# Minibinder variants against Protein ArsC

The target is Protein ArsC.

Target sequence: MDISKNILFVCVENAGRSQMAEAFFKKFAKNRFNVISAGTSPSFAINPMVVSVMAEIGIDLKNQQPQLLSSSMIENSKKTINMGCVDKESCPSLFVKSVDDWNVEDPKGKSIDDVRKIRDQIKNDVLNLLDSLENDV

Starting binder sequence: SLEEELRLLKREYQFFENQMKLLRKQAKDAKRKRKKSDDDDERELNREKEAYLKKLEKQYKEEQKLTMKKIKKVEKALQ

Co-folded model of the target and the binder:
């Protein structure tokens, strides 16, 4: 496995922010990078409003399942993005490696318009990340 | 430092322990709701939830085992 092409997105529940980031990354990076997402306390299912706002722009999340962040996922990733994971005290393995903190607002409990804004912010952040990764070539 | 690393690892161990306890309680609740329900869709949802929570508990247990190995290694290095 080529770790140099592995990207990991992390949030708390893996039900909103990191799921959107993974989906945008897969769409725009195509075959150039591998991407997964995980949560420090994964929920049973993806946030239904997140599924809805992503469907509005043609991205289907219905089959995505939140999953637990593992130490192997961190070790096997070139770059790990903390979208709003708790601090170092709550996720020590994550903070042993260098991570990028995006600090994206949690969509849980927000209006659909706010979730759309969060979605669009994540899209732009993913595009910027891809530009950065392309320049490391 | 090795001392700070040990402190963080012990916190990680306790975090996993707390999560497993929570997941066990949630799985028992999902099982109870499944057995009480007259609605086929609700029974199936809670069956799936129970299975997911048990799987997740096992995953936390595996991560906790790795953390304990790291704790023992650091403790040996300190004394």
């Amino acid at each position: 496995m080529d770790i140099s092409k592995n990207i990991l997105f992390v949030c708390v529940e893996n039900a909103g922010r990191s799921q959107m980031a993974e989906a945008f990354f897969k769409k725009f990076a195509k075959n150039r990078f591998n991407v997964i997402s995980a949560g420090t306390s994964p929920s049973f299912a993806i946030n239904p409003m997140v599924v809805s706002v992503m469907a509005e722009i043609g991205i289907d999340l219905k089959n995505q399942q939140p999953q637990l962040l593992s130490s192997s996922m961190i070790e096997n990733s070139k770059k790990t993005i903390n979208m709003g994971c708790v601090d170092k005290e709550s996720c020590p393995s994550l903070f042993v490696k260098s991570v990028d903190d995006w600090n994206v607002e949690d969509p849980k409990g927000k209006s659909i318009d706010d979730v759309r804004k969060i979605r669009d912010q994540i899209k732009n952040d993913v595009l910027n990340l891809l530009d950065s990764l392309e320049n490391d070539v | 430092s090795l001392e700070e690393e040990l402190r963080l690892l012990k916190r990680e161990y306790q975090f996993f322990e707390n999560q497993m306890k929570l997941l066990r309680k949630q799985a028992k609740d999902a099982k109870r709701k499944r057995k009480k329900s007259d609605d086929d869709d609700e029974r199936e949802l809670n069956r799936e939830k129970e299975a997911y929570l048990k799987k997740l508990e096992k995953q936390y247990k595996e991560e906790q085992k790795l953390t304990m190995k790291k704790i023992k290694k650091v403790e040996k290095a300190l004394q």

All structures and effects on binding described here are computed predictions, not measurements.

## Contacts around target L68, E89 and F44

Step 1 is Q59H, in the binder's second helix. With this mutation, predicted binding weakens. Binder Q59 only grazes target L68, and the histidine variant cannot be placed reliably on the target, so the contacts do not explain the loss. The starting design remains the current lead.

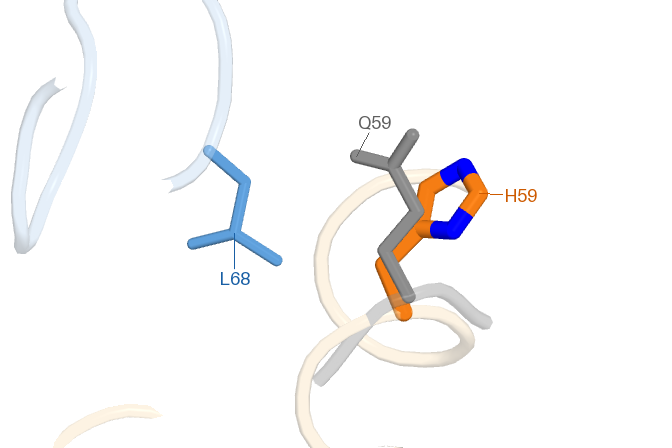
Q59H beside target L68, with the old side chain in gray, the new one in orange and the target in blue. Here and below, any dashes link polar atoms that lie close in one sampled model; only those that persist from model to model count as bonds in the text.

Step 2 moves to the first helix. When introduced into this binder, R11K has essentially no effect on predicted binding. Binder R11 lies against target E89 and forms a salt bridge with it. Lysine keeps the positive charge but makes no lasting contact, and binder E12 also loses its packing against target P92. The salt bridge therefore seems dispensable. The mutation is not kept.

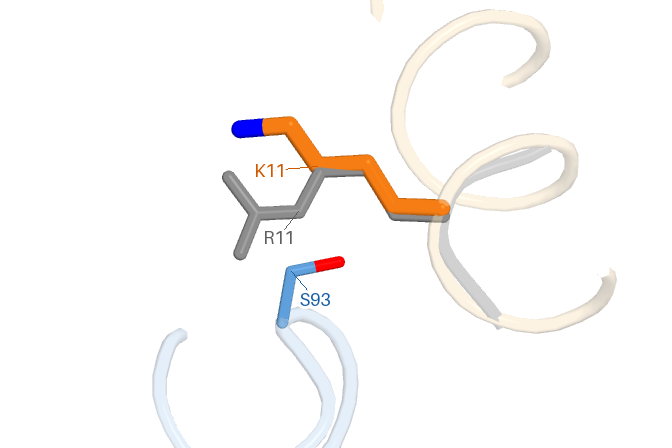
R11K with target S93, the old binder superimposed on the new pose.

Step 3 is Q59L. For the binder carrying it, the modelled association is disfavored relative to the current lead. Leucine might seem a natural partner for target L68, which the glutamine brushes, but the variant has no dependable bound structure. A hydrophobic side chain alone is apparently not enough here.

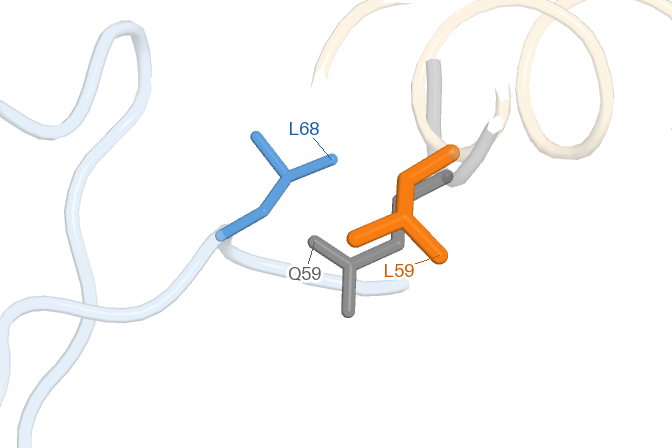
Q59L beside target L68.

Step 4 is K49M, in the second helix. In this variant, the predicted interaction is weakened. Binder K49 rests against the ring of target F44. Methionine offers a similarly long, flexible chain without the charge, so the charged end may matter, although the variant's placement is too uncertain to show how.

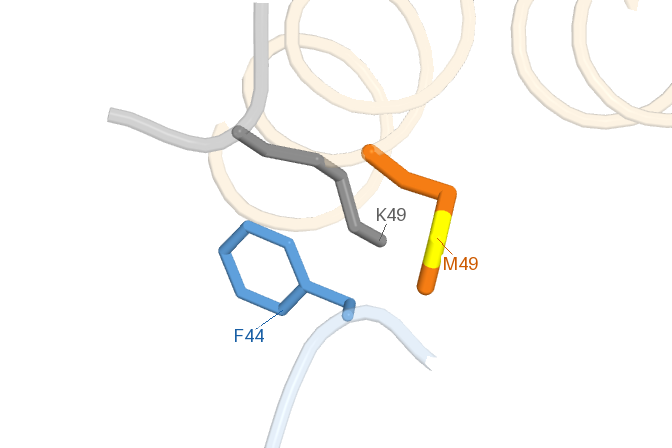
K49M beside target F44.

Step 5 is Q59V, and with it, computed binding weakens. No reliable contact replaces the light touch on target L68. Valine branches close to the backbone and tends to suit helices poorly, but that would not account for histidine and leucine also losing. A broader inference is that this site prefers glutamine's flexible, polar side chain.

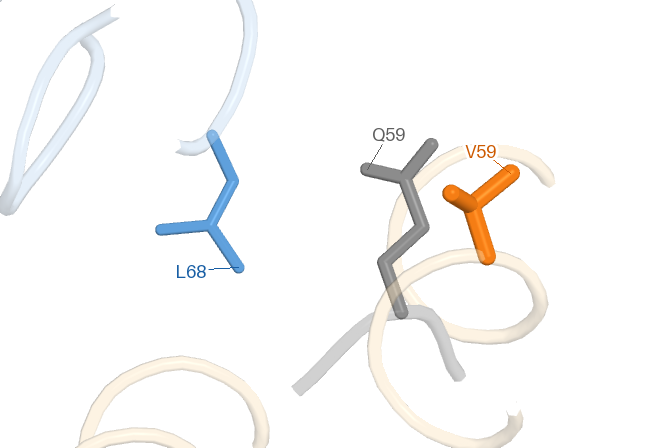
Q59V beside target L68.

## The second helix, from target S43 to S71

Step 6 changes both helices. When introduced into this binder, R7K/Y52I is predicted to impair binding. Binder R7 has no stable contact with the target, whereas Y52 packs against target S43 and F44 and hydrogen-bonds to the S43 backbone. Losing that aromatic ring is the more plausible cause, but the mutations are not separated and the new contacts are uncertain.

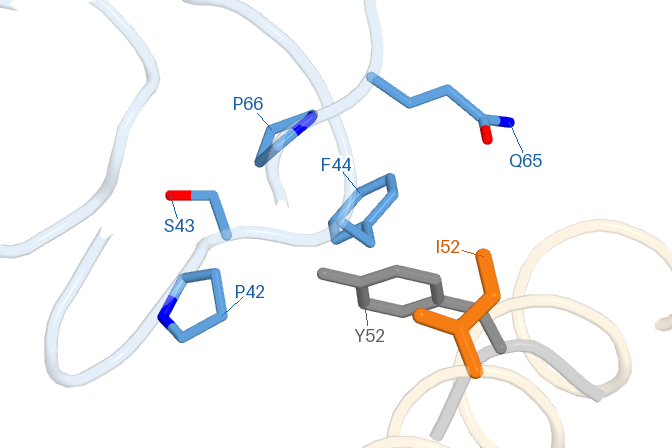
Y52I among target P42, S43, F44, Q65 and P66.

Step 7 is Y60Q/E63Y. For the binder carrying this pair, the predicted association is less favorable than for the current lead. Binder Y60 hydrogen-bonds to the backbone of target T40 and leans on L68. Binder E63 sits against target S70 and hydrogen-bonds to the backbone and side chain of S71. The pair removes a ring at one site and puts a ring in place of a carboxylate at the other. Either could be costly, and no trustworthy pose distinguishes them.

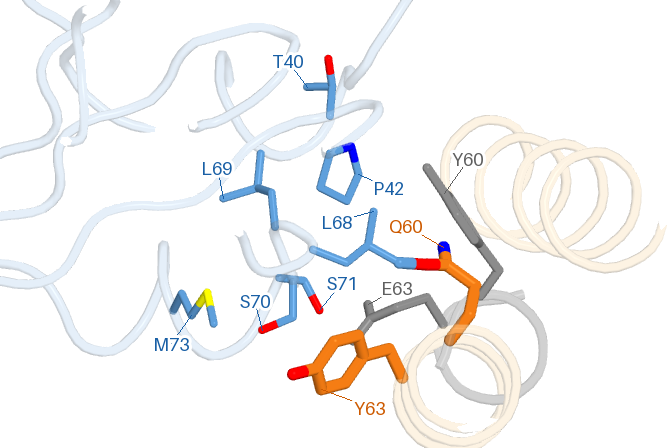
Y60Q/E63Y with target T40, P42, L68, L69, S70, S71 and M73.

Step 8 shortens two side chains. In the L56V/E63N variant, the modelled interaction is weakened. Binder L56 packs against target P42 and L68, while E63 reaches target S71. Valine and asparagine may fall short of these partners, but the variant's position is unresolved and neither mutation can be singled out.

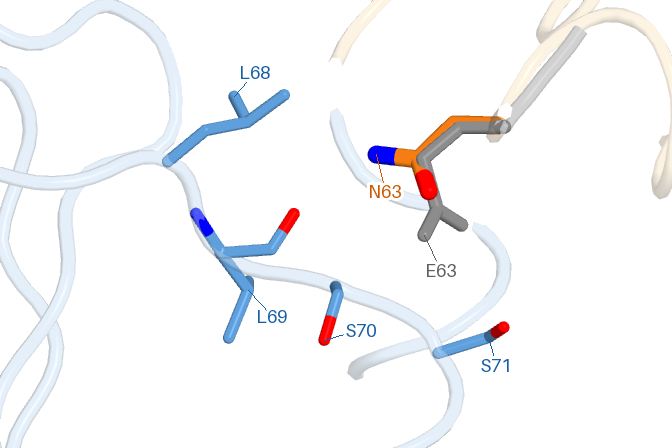
E63N with target L68, L69, S70 and S71, the variant superimposed on the earlier design's pose.

Step 9 lies farther along the second helix. With K70L, binding is expected to weaken. Binder K70 makes only glancing contact with target S71, and the leucine variant has no well-defined pose. Trading a charge for a hydrophobic group may be unfavorable beside a serine, but so slight a contact explains little. The starting design is still the current lead.

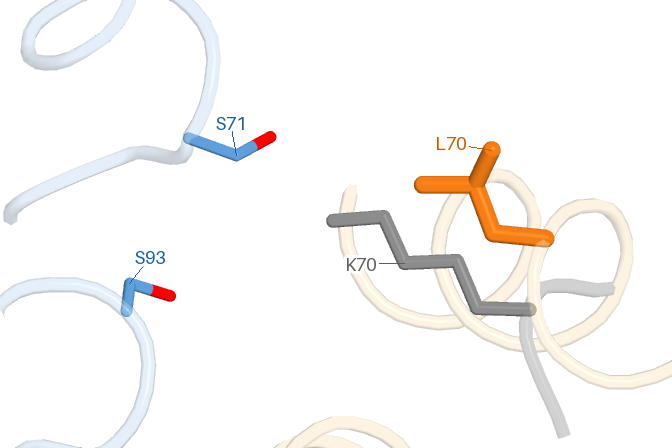
K70L with target S71 and S93.

## The target loops at E89, F44 and S70

Step 10 pairs a mutation in each helix. When introduced into this binder, R11M/L53Y improves predicted binding. Binder M11 gives up the salt bridge to target E89 but still packs against that residue. Binder L53 has no persistent target contact, whereas the larger Y53 just reaches target F44, and binder E48 now packs against F44 too. Fuller coverage of that ring may help, though neither mutation is tested alone at this step. The double mutant becomes the current lead.

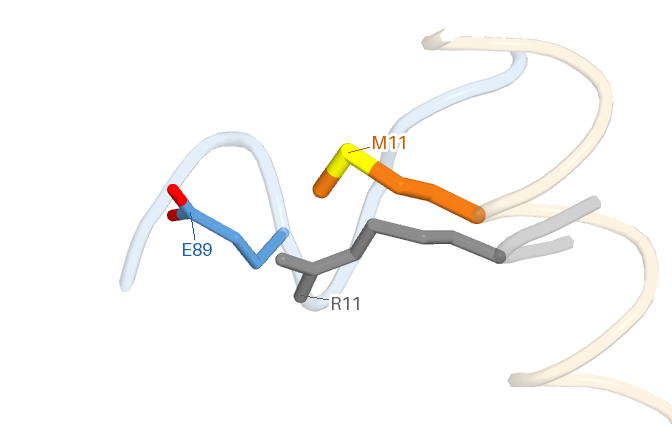
R11M beside target E89.

Step 11 is M11A/Q59Y. For the binder carrying these mutations, the computed association is strongly disfavored relative to the current lead. Alanine removes most of the side chain that lies against target E89, and tyrosine puts a bulky ring near target L68. The variant cannot be positioned with confidence. Its result fits the earlier losses at binder position 59, but M11A may contribute as well.

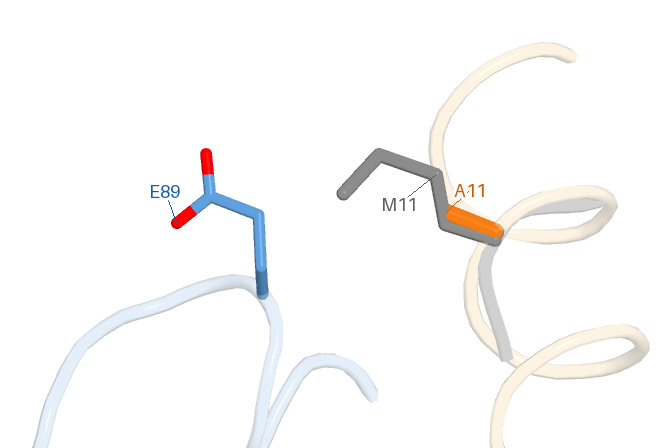
M11A beside target E89, the variant overlaid on the earlier design's pose.

Step 12 is E63L. In this variant, the predicted interaction is weakened. Leucine could in principle pack against target S70, but its side chain cannot accept the hydrogen bonds that glutamate receives from target S71. The new pose is uncertain, yet this single mutation suggests that the polar end of binder E63 matters.

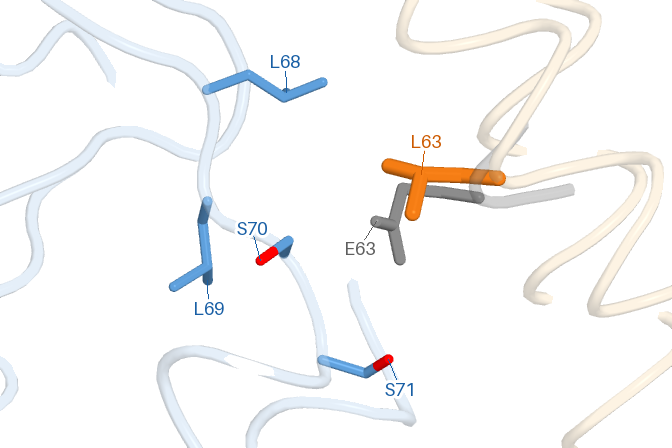
E63L with target L68, L69, S70 and S71.

Step 13 is K49M/Q59K. With this pair, modelled binding weakens sharply, and no reliable complex emerges. The binder loses the lysine that lies against target F44 and gains a positive charge near the hydrophobic target L68. K49M alone is already unfavorable in the starting design, as is every single replacement of Q59 tried, so both may contribute.

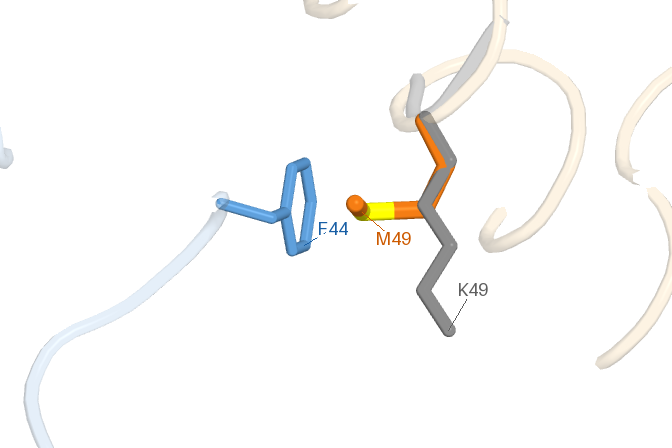
K49M beside target F44, the variant overlaid on the earlier design's pose.

Step 14 is E63D. When introduced into this binder, it is predicted to impair binding. Aspartate keeps the negative charge on a chain one carbon shorter. Its contacts cannot be assigned, but a reasonable inference is that the carboxylate needs glutamate's reach to meet target S71.

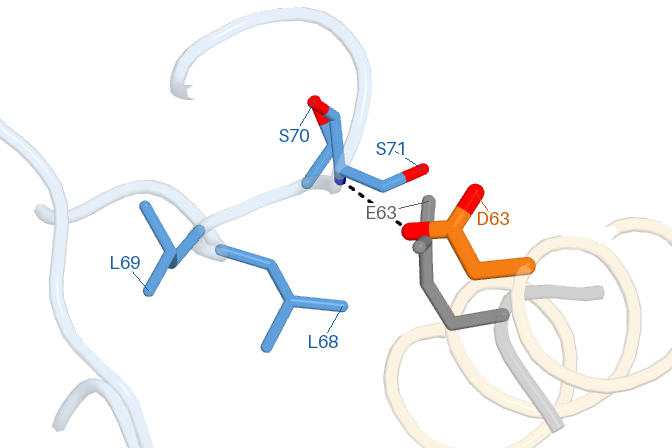
E63D with target L68, L69, S70 and S71.

Step 15 is E63Q. For the binder carrying it, the expected association is less favorable than for the current lead, again without a dependable pose. Glutamine keeps the length but presents a neutral amide, generally a weaker hydrogen-bond acceptor than a carboxylate. Together, the replacements suggest that the site at target S70 and S71 needs both length and charge. The current lead keeps E63.

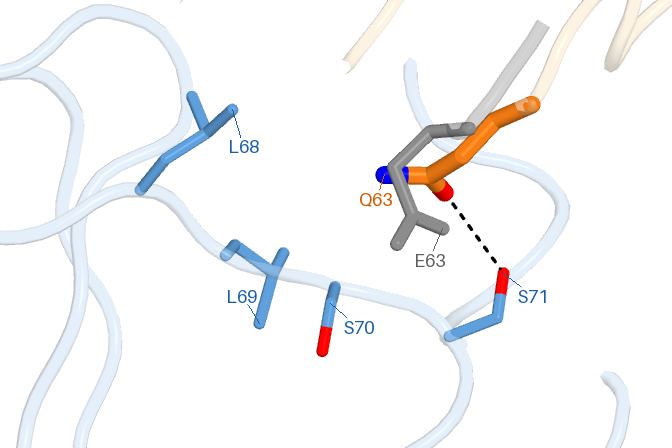
E63Q with target L68, L69, S70 and S71.

## The target loop from T40 to F44

Step 16 is Y52F. In this variant, the predicted interaction is greatly strengthened. Phenylalanine keeps the packing against target S43 and F44 but lacks the hydroxyl that hydrogen-bonds to the S43 backbone. Elsewhere, binder L8 gains contact with target K88. The ring appears to be the useful part of residue 52, consistent with the loss in the variant containing Y52I. The hydroxyl may cost more to strip of water than its hydrogen bond repays, or it may constrain how the binder sits. Y52F joins the current lead.

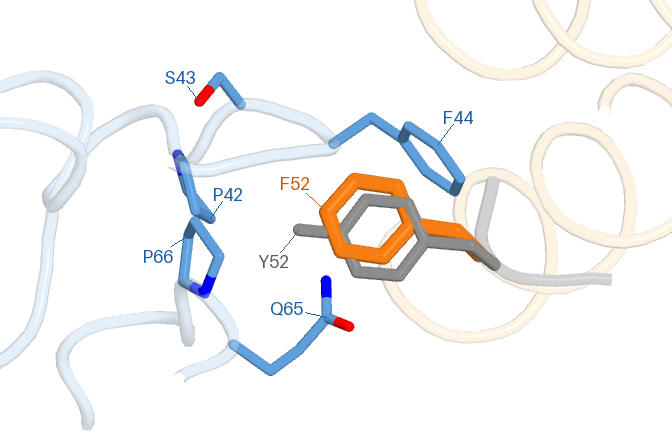
Y52F among target P42, S43, F44, Q65 and P66.

Step 17 is L23R, in the first helix. When introduced into this binder, it improves computed binding. Binder L23 has no regular contact with the target, while the longer arginine hydrogen-bonds to target S41 and the backbone of P42. Binder F15 also gains packing against target T40, and binder L56 loses its contact with target L68. Arginine's reach and hydrogen-bond donors probably suit the oxygen atoms available on this loop. L23R is carried forward.

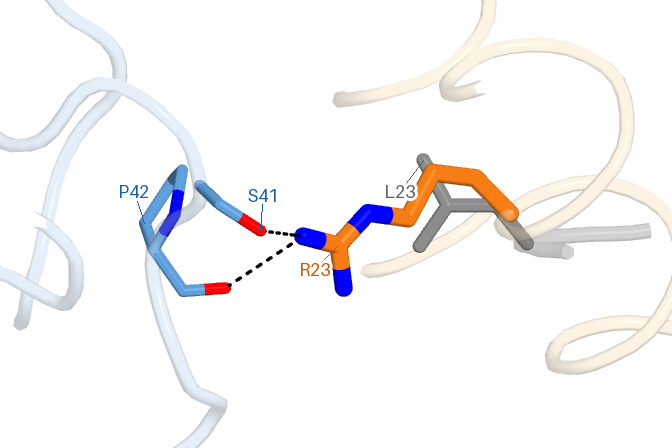
L23R with target S41 and P42.

## The first helix, near target V96, K88 and E89

Step 18 is L9I, and with it, predicted binding holds steady. Binder L9 packs against target V96, whereas isoleucine, equal in size but branched differently, makes no consistent contact. This particular contact seems to contribute little. The current lead keeps L9.

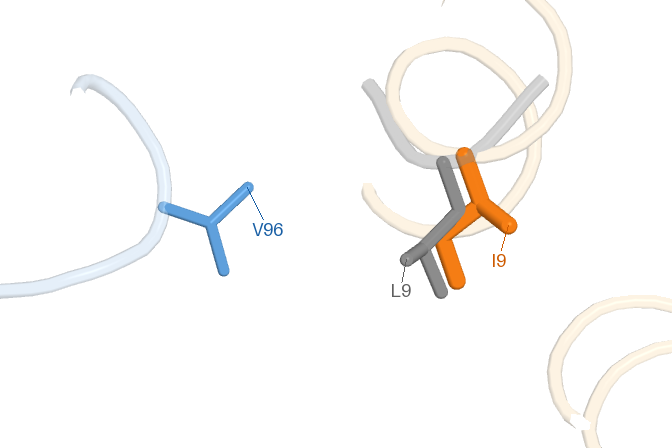
L9I beside target V96.

Step 19 is M11R, which restores the starting residue. For the binder carrying it, the modelled association is on par with the current lead. Binder M11 lies against target K88 and E89, while arginine packs against E89 alone and re-forms the salt bridge. As in step 2, that bridge brings no clear advantage. This hints that L53Y mattered in step 10, although the binder has changed since then. M11 stays.

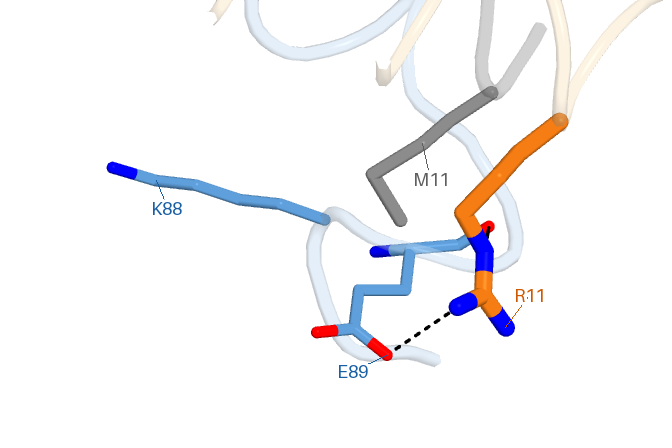
M11R with target K88 and E89.

## The whole interface

The best design in the series is R11M/L23R/Y52F/L53Y. It is predicted to bind far better than the starting design, and its interface is modelled with confidence.

Final binder sequence: SLEEELRLLKMEYQFFENQMKLRRKQAKDAKRKRKKSDDDDERELNREKEAFYKKLEKQYKEEQKLTMKKIKKVEKALQ

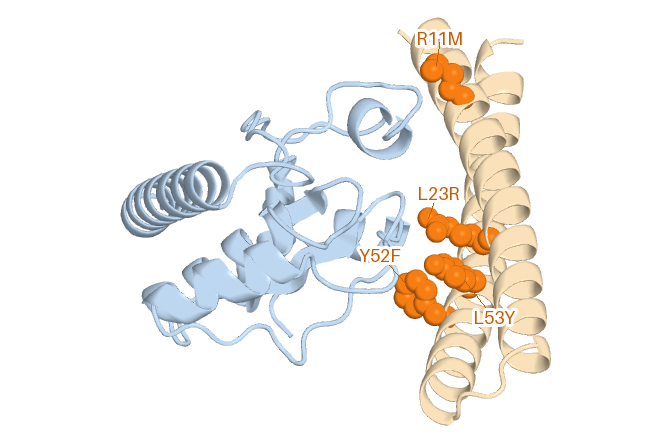
The whole final complex, with the target in pale blue, the binder in pale orange and the side chains that differ from the start as orange spheres.

The predictions favor a binder that covers the target loop from T40 to F44 with both packing and hydrogen bonds. At binder position 52, they prefer an aromatic ring without a hydroxyl, lying against target S43 and F44. At position 23, they prefer arginine, a long donor that reaches target S41 and P42. Binder L45, E48 and K49 surround target F44, with lysine favored over methionine at 49. Tyrosine at 53 is supported only as part of a pair. Binder F15, Q19, L56 and Y60 also contact this loop, though none is tested alone.

Around target L68 to S71, the predictions favor glutamine at binder position 59 and glutamate at 63, where a full-length carboxylate can accept hydrogen bonds from target S71. The first helix, where it faces target K88 to V96, appears more tolerant: leucine or isoleucine serves at position 9, and a long methionine, arginine or lysine at 11, with no evident need for a salt bridge.

The mutations to avoid, by these predictions, are those that shorten or neutralize binder E63, replace Q59 with hydrophobic or ring-bearing residues, or trade K49 or K70 for hydrophobic ones. Removing the ring at 52 or 60 and shortening the side chain at 11 or 56 also look risky, although that evidence comes only from paired mutations.